A binder at this site on L-dopachrome isomerase from Zetaproteobacteria faced a mixed chemical problem: covering exposed nonpolar side chains on a largely helical surface while accommodating the lysines, arginine and glutamates around them. Every structure and binding change described here was computed, and none was measured.

Target sequence: MPYLHIHTNVKIENHPDFLARCSHLAAVALEKPESYVMVELSDNCSMVFAGSDLPLVFVELKSIGISPADTSHVSNKFSKMIHKLLGVDMSRIYIEFESPERDMFGWKGGTF

Starting minibinder: SYDFLLRMSDAELVELFEFLDAHELQRIYRSLYEAARREGGEAARVLRVLEAFMRKNGIPPEAQ

A model of the two together, with the target as the first chain:
């Protein structure tokens, strides 16, 4: 089950549209059913990077089974989309990837 | 696996496809091909949009 949490100091006007775009890209790029994709947006946040509050984005991406072999391509796709949609410089977009252990990831009253 | 594509407009599909590489597009093509043949309708619409996008961008339906 993929989970994405996008943090940004940019104010996003159309939340449903942005969330849908992230969910669609995640389903394709991670090769997971969209029905298992969860996306959370925290926009208009107070954030600083390199001493500056110029536009920036931090993404947490958790997906069971994601490997280092795949993260570069996924990072590039999400960074390009975020740059195009929000106007954030590529150098100010960070993505942290994590593959949770199945038995440490709960769903429907059990674990995976 | 790609059922969510059937609910997207042509414009939304093109916007998504712009971020995908050839292998991802080809994978979607294979997945939708059987559905479009069997059911027509929205699967056929999405396949037509994908075919037009791939042709415009010089991407063959099958991997090299």
């Amino acid at each position: 089950m993929p989970y994405l949490h996008i943090h940004t100091n940019v104010k996003i006007e159309n939340h449903p549209d942005f969330l849908a775009r992230c969910s669609h890209l995640a389903a394709v790029a991670l090769e997971k059913p969209e029905s298992y994709v969860m996306v959370e947006l925290s926009d208009n946040c107070s954030m600083v990077f390199a001493g500056s509050d110029l536009p920036l984005v931090f993404v947490e991406l958790k997906s069971i089974g994601i490997s280092p072999a795949d993260t570069s391509h996924v990072s590039n796709k999400f960074s390009k989309m975020i740059h195009k949609l929000l106007g954030v410089d590529m150098s100010r977009i960070y993505i942290e990837f994590e593959s949770p252990e199945r038995d440490m990831f709960g769903w429907k009253g059990g674990t995976f | 696996s790609y059922d969510f594509l059937l609910r997207m407009s042509d414009a939304e599909l093109v916007e998504l496809f712009e971020f995908l590489d050839a292998h991802e597009l080809q994978r979607i093509y294979r997945s939708l091909y059987e559905a479009a043949r069997r059911e027509g309708g929205e699967a056929a619409r999405v396949l037509r949009v994908l075919e037009a996008f791939m042709r415009k961008n010089g991407i063959p339906p099958e991997a090299q």

Each candidate was made from and compared with the reference, the best design up to that point, which was initially the starting minibinder. All substitutions were in the binder.

The first candidate had tyrosine in place of Glu18, which formed a salt bridge with target Lys84, and phenylalanine in place of Leu20, a loop residue resting on target Val28. The pair was predicted to disfavor binding strongly. No reliable binding arrangement emerged, so crowding by either ring was only a possible explanation.

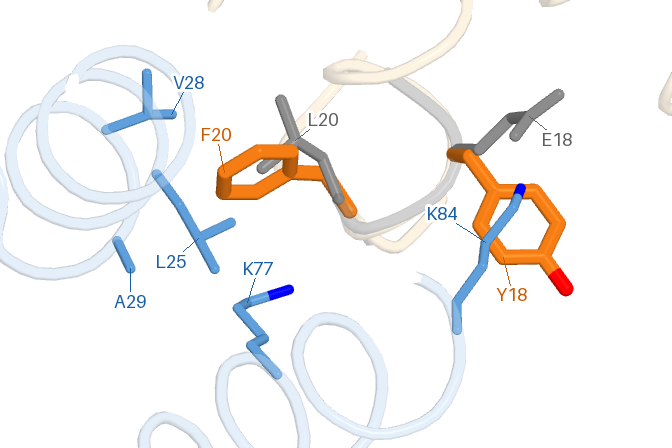
Tyrosine at 18 and phenylalanine at 20 near target Val28 and Lys84, with old side chains gray, new ones orange and target residues blue. The close-ups each come from a single predicted structure, whose polar contacts are dashed; the text counts only contacts that most of the models share.

Another candidate combined phenylalanine in place of Glu15, the salt-bridge partner of target Arg21, with proline in place of Phe19, which lay against target Lys80, Met81 and Lys84. It was predicted to underperform the reference. Phe15 reached target Arg21, Met81, Lys84 and Leu85, while Pro19 touched only target Lys77. The new packing apparently could not repay the lost charge pair, the lost ring or proline's disturbance of the second helix.

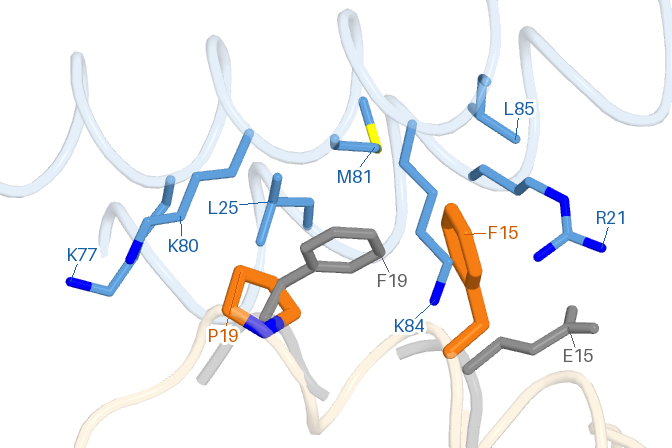
Phenylalanine at 15 and proline at 19 near target Arg21, Lys77, Met81 and Lys84.

Phenylalanine in place of Leu16, which touched target His24 and Leu25 from the second helix, came with proline in place of Ala63, a loop residue without steady target contact. Introducing them raised predicted affinity, and both were carried forward in a new reference. Phe16 kept leucine's partners and added target Val28, which the binder's Tyr2 now also touched. Pro63 remained uninvolved, so fuller coverage of this nonpolar patch was the likelier cause, though neither substitution was tested alone.

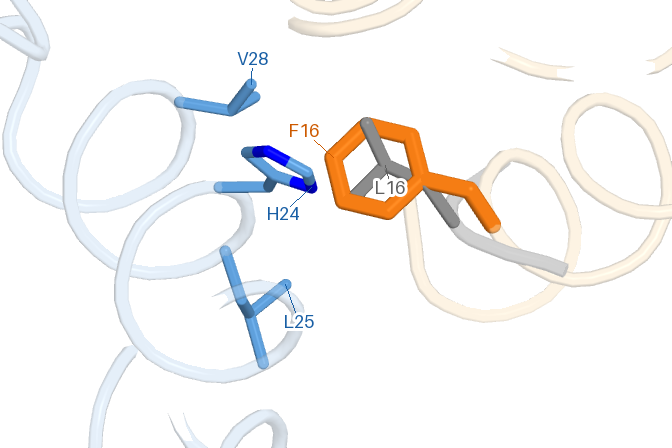
Phenylalanine at 16 with target His24, Leu25 and Val28.

Next came tyrosine in place of Phe4, which met target His24 and Glu34 from the first helix, and valine in place of Ile28, which met target Val28 from the third. In the model, the target was engaged far worse than by the reference. Tyr4 kept its partners and added target Ala27, but the shorter valine lost steady contact. A gap in the packing or an awkwardly placed hydroxyl could have been responsible.

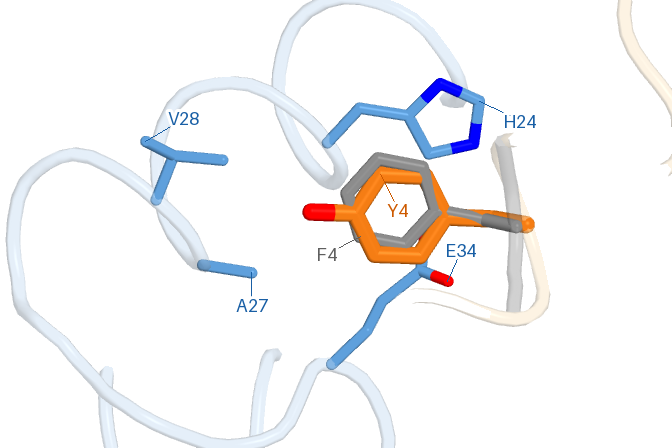
Tyrosine at 4 with target His24, Ala27 and Glu34.

Threonine in place of Ser9, a loop residue with no lasting contact, was paired with leucine in place of Phe19, which now touched target Met81 and Lys84 and hydrogen-bonded through backbone to target Lys77. Their predicted influence on binding was neutral, and the reference stood. Thr9 made no contact, while Leu19 settled against target Leu25, Lys80 and Met81, suggesting that an aliphatic group could serve here.

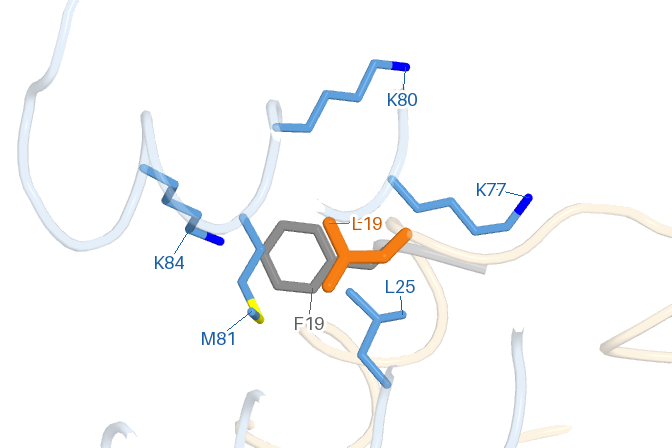
Leucine at 19 among target Leu25, Lys80, Met81 and Lys84.

Tyrosine in place of Phe4, beside target His24 and Glu34, returned with histidine in place of Ile28, the neighbor of target Val28. This binder was predicted to fall far short of the reference, and it could not be placed with confidence. A polar imidazole was plausibly a poor partner for valine, but the tyrosine could also have contributed.

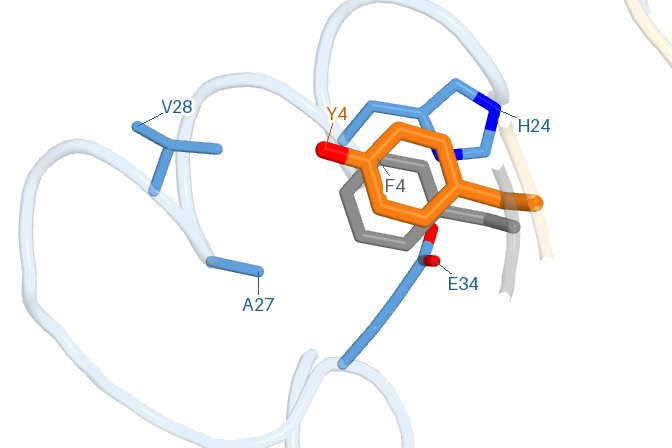
Tyrosine at 4 near target His24, Ala27, Val28 and Glu34.

Asparagine in place of Gln26 and arginine in place of Ala35 altered third-helix positions without steady target contacts. Introducing them kept predicted affinity about level, and neither was retained. The new side chains also stayed clear of the target, which probably explained the indifference.

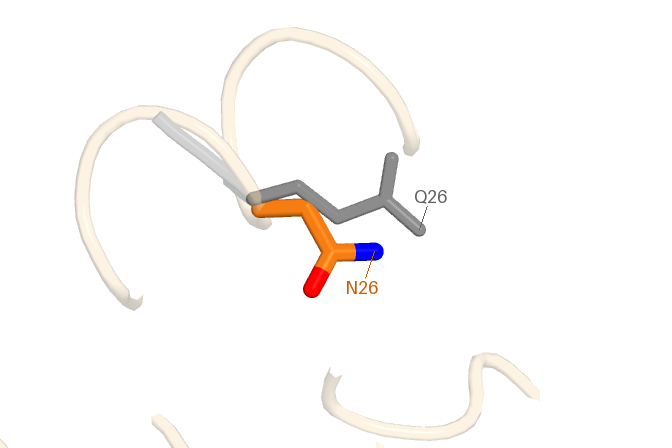
Asparagine at 26, with no target residue close enough to draw.

Arginine in place of Glu15 reversed the charge of the residue paired with target Arg21. The target was predicted to be engaged worse than by the reference. Two positive groups now sat close together, so repulsion had likely replaced attraction. Both substitutions tried here had removed the salt bridge, and both candidates had lost ground.

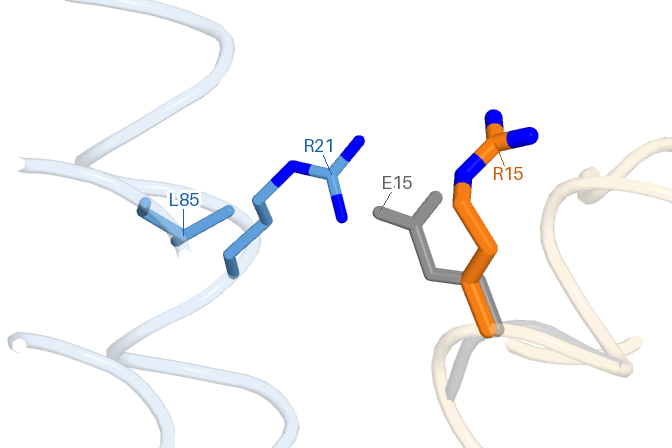
Arginine at 15 with target Arg21 and Leu85.

Leucine in place of Met8 changed a loop residue lying against target His24. The substitution disfavored binding in the prediction. Leu8 only grazed the histidine, suggesting that methionine's longer, unbranched chain supplied reach that hydrophobicity alone could not.

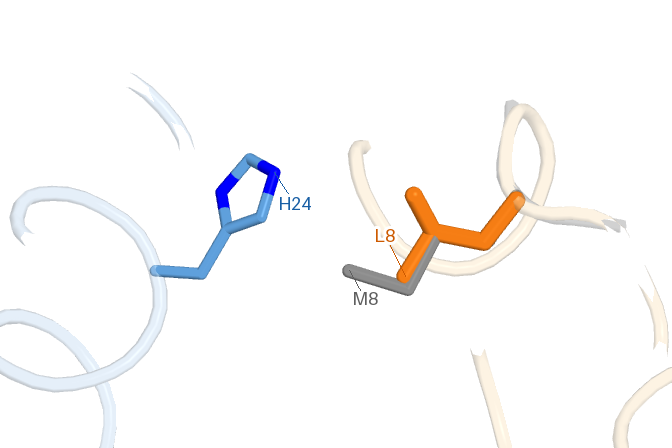
Leucine at 8 with target His24.

Leucine in place of Asp21 removed a loop carboxylate that touched and hydrogen-bonded to target His73. The binder was predicted to underperform the reference by a wide margin. Leu21 still touched the histidine but could not hydrogen-bond, and the binder also lost Phe19's links to target Lys77 and Lys84 and Glu24's packing on target Lys77. The aspartate therefore seemed to help seat its neighbors.

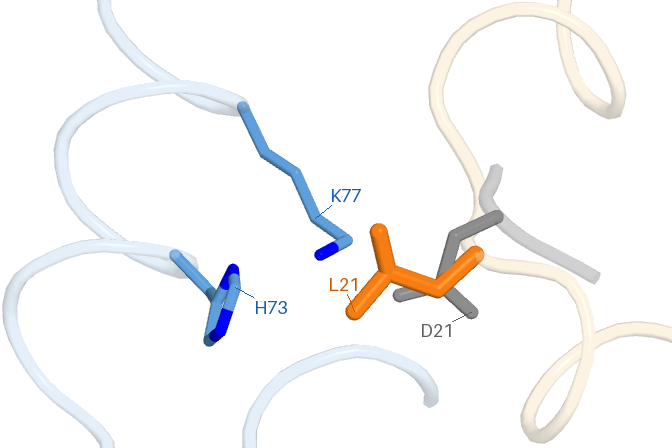
Leucine at 21 with target His73 and Lys77.

Alanine in place of Lys56 shortened a fourth-helix residue that had no stable target contact. Predicted affinity was essentially unchanged, and the lysine stayed. Alanine made no contact either, consistent with a position outside the interface.

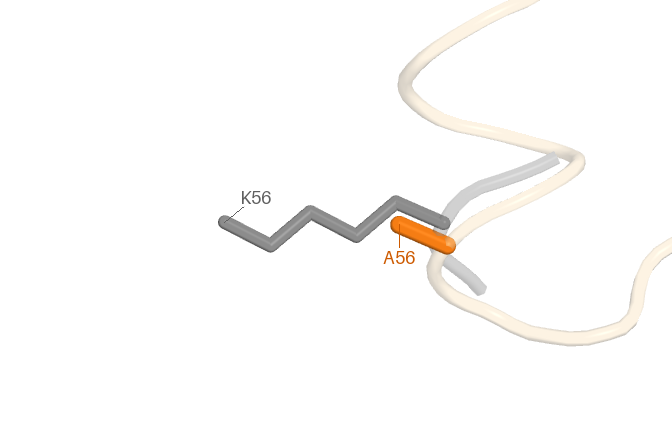
Alanine at 56, with no target residue within drawing range.

Tyrosine in place of Phe4, against target His24 and Glu34, was then joined by valine in place of Glu18, the partner of target Lys84. Modelled engagement was worse than with the reference. Tyr4 again added target Ala27, but Val18 made no steady contact and the binder's Tyr2 left target Val28. This candidate alone could not separate the two effects.

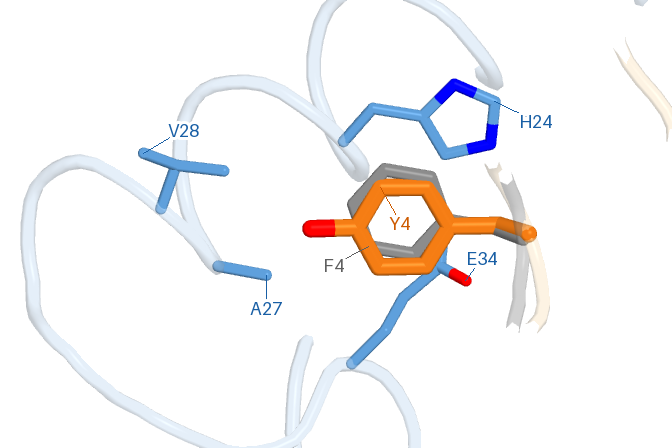
Tyrosine at 4 beside target His24, Ala27 and Glu34.

Valine in place of Glu18 was also tried alone, again removing the bridge to target Lys84. It had a neutral influence on predicted binding and was not adopted. Val18 lacked steady contact, so the bridge was apparently dispensable, perhaps because water competed for it. That pointed to Tyr4 as the liability in the preceding candidate, although its own contacts did not show why.

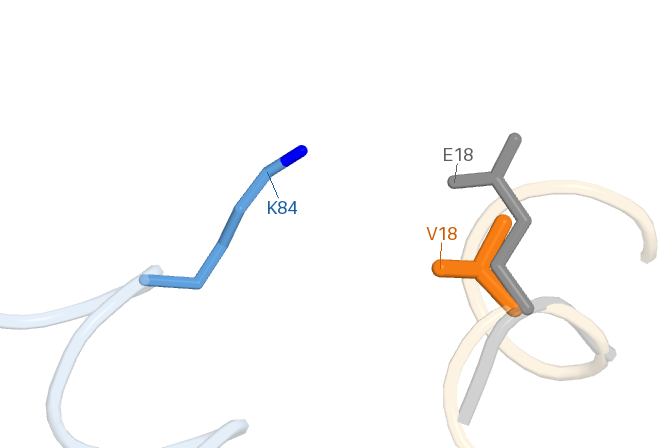
Valine at 18 with target Lys84.

Tyrosine in place of Glu24 changed a third-helix residue that touched target Val28, hydrogen-bonded to target His73 and formed a salt bridge with target Lys77. The binder was predicted to fall well below the reference. No dependable complex was obtained, but a bulky, uncharged ring plausibly fitted badly beside the lysine.

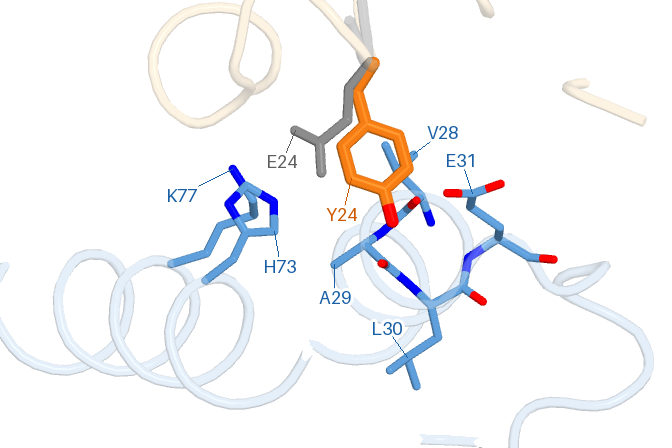
Tyrosine at 24, laid onto the reference's pose, near target Val28, His73 and Lys77.

Valine in place of Leu20, which rested on target Val28, accompanied asparagine in place of Asp21, the hydrogen-bond partner of target His73. Introducing them sharply lowered predicted affinity and left the binder's position uncertain. Shorter reach at 20 or lost charge at 21 could have been the cause; the latter agreed with the earlier result for leucine there.

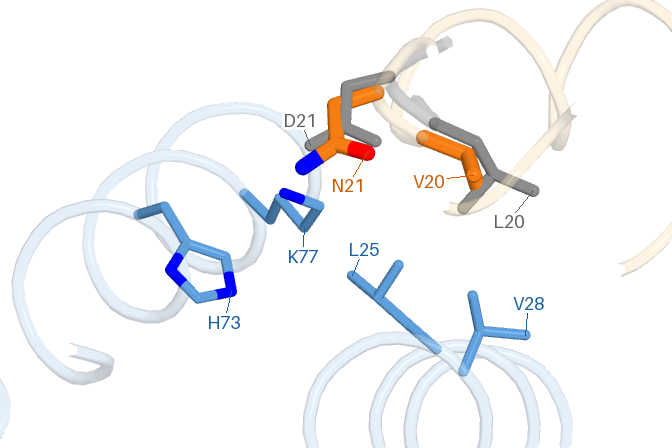
Valine at 20 and asparagine at 21 near target Val28, His73 and Lys77.

Leucine in place of Phe19, which contacted target Lys77, Met81 and Lys84, was combined with methionine in place of Leu20, beside target Val28. The target was predicted to be engaged less well than by the reference. Leu19 kept the backbone hydrogen bond and touched target Lys80 and Met81, and Met20 still met target Val28. However, the binder's Phe4, Glu24 and Ile28 lost packing on target Glu34, Lys77 and Val28, respectively. Since Leu19 had been tolerated earlier, methionine was the likelier source of this loosening.

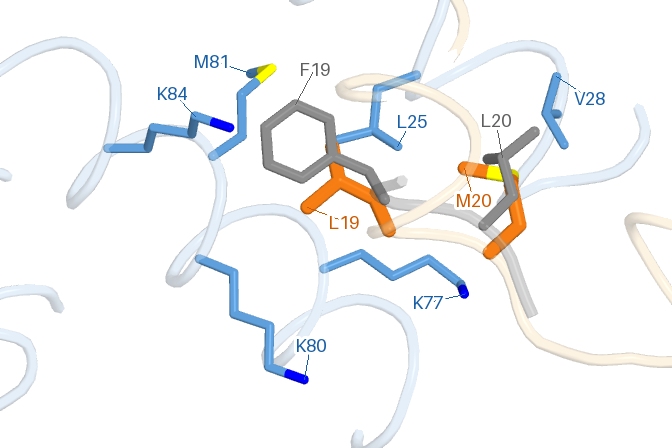
Leucine at 19 and methionine at 20 with target Val28, Lys77, Lys80 and Met81.

Glutamine in place of Glu12 and proline in place of His23 changed helical positions that lacked steady target contacts. Their computed influence on binding was neutral, and the reference was kept. Neither gained a contact, and the binder's Arg27 lost its hydrogen bond to the backbone of target Val28 at no evident cost.

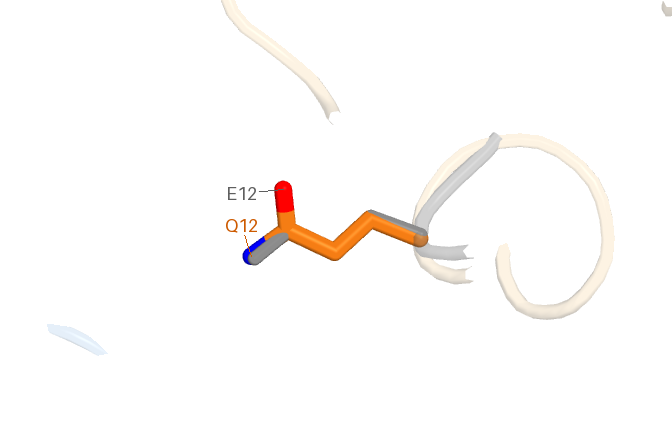
Glutamine at 12, with no target residue near enough to show.

Aspartate in place of Glu24 shortened the acid that contacted target Val28, His73 and Lys77. This binder was predicted to outbind the reference, and it became the new one. Asp24 kept the Val28 contact and the Lys77 salt bridge but gave up the His73 hydrogen bond. The binder's Asp21 gained packing on target Lys77, while Phe19 lost its backbone bond to it. The shorter acid may have let both aspartates gather around the lysine.

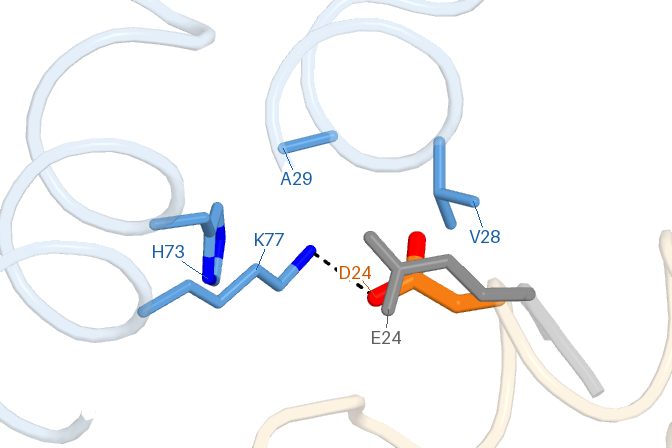
Aspartate at 24 with target Val28, His73 and Lys77.

Threonine in place of Phe4 removed a ring that now lay across target His24, Ala27 and Glu34. Introducing it greatly lowered predicted affinity. Thr4 still touched the histidine and gained a hydrogen bond to the glutamate, which apparently could not compensate for the lost aromatic surface.

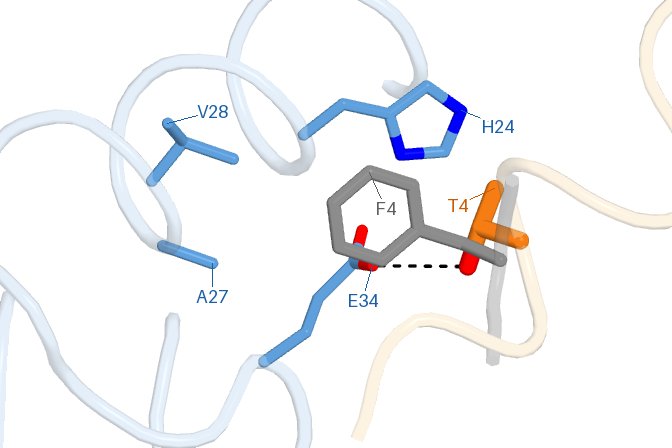
Threonine at 4 with target His24, Ala27 and Glu34.

The best design overall carried phenylalanine in place of Leu16, proline in place of Ala63 and aspartate in place of Glu24. It was predicted to bind far better than the starting minibinder, with a confidently modelled interface.

Final sequence: SYDFLLRMSDAELVEFFEFLDAHDLQRIYRSLYEAARREGGEAARVLRVLEAFMRKNGIPPEPQ

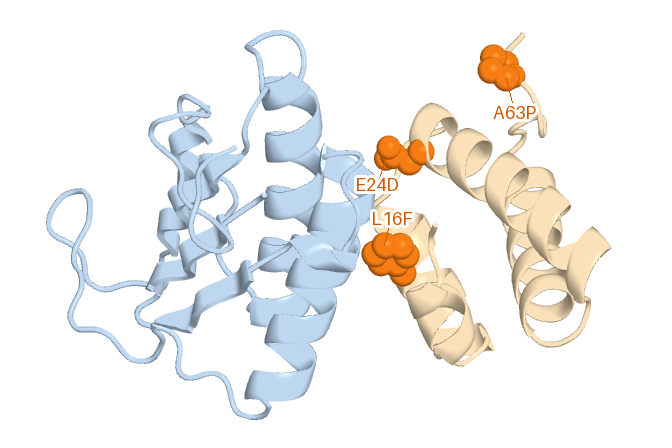
The whole final complex, with the target pale blue, the binder pale orange and side chains differing from the start as orange spheres.

The predictions favored nonpolar coverage of target His24, Leu25, Ala27 and Val28, supplied by phenylalanines at binder positions 4 and 16, methionine at 8, leucine at 20 and isoleucine at 28. Against target Met81, binder position 19 accepted phenylalanine or leucine. Around this core they favored acids: glutamate at 15 for target Arg21, and aspartates at 21 and 24 for target Lys77. The binder's Arg27 paired with target Glu31 but was never varied, while the bridge from its Glu18 to target Lys84 appeared optional. The predictions argued against a positive charge at 15, uncharged residues at 21 or 24, tyrosine or threonine at 4 and leucine at 8. On the weaker evidence of paired substitutions, they also discouraged proline at 19 and departures from Leu20 or Ile28.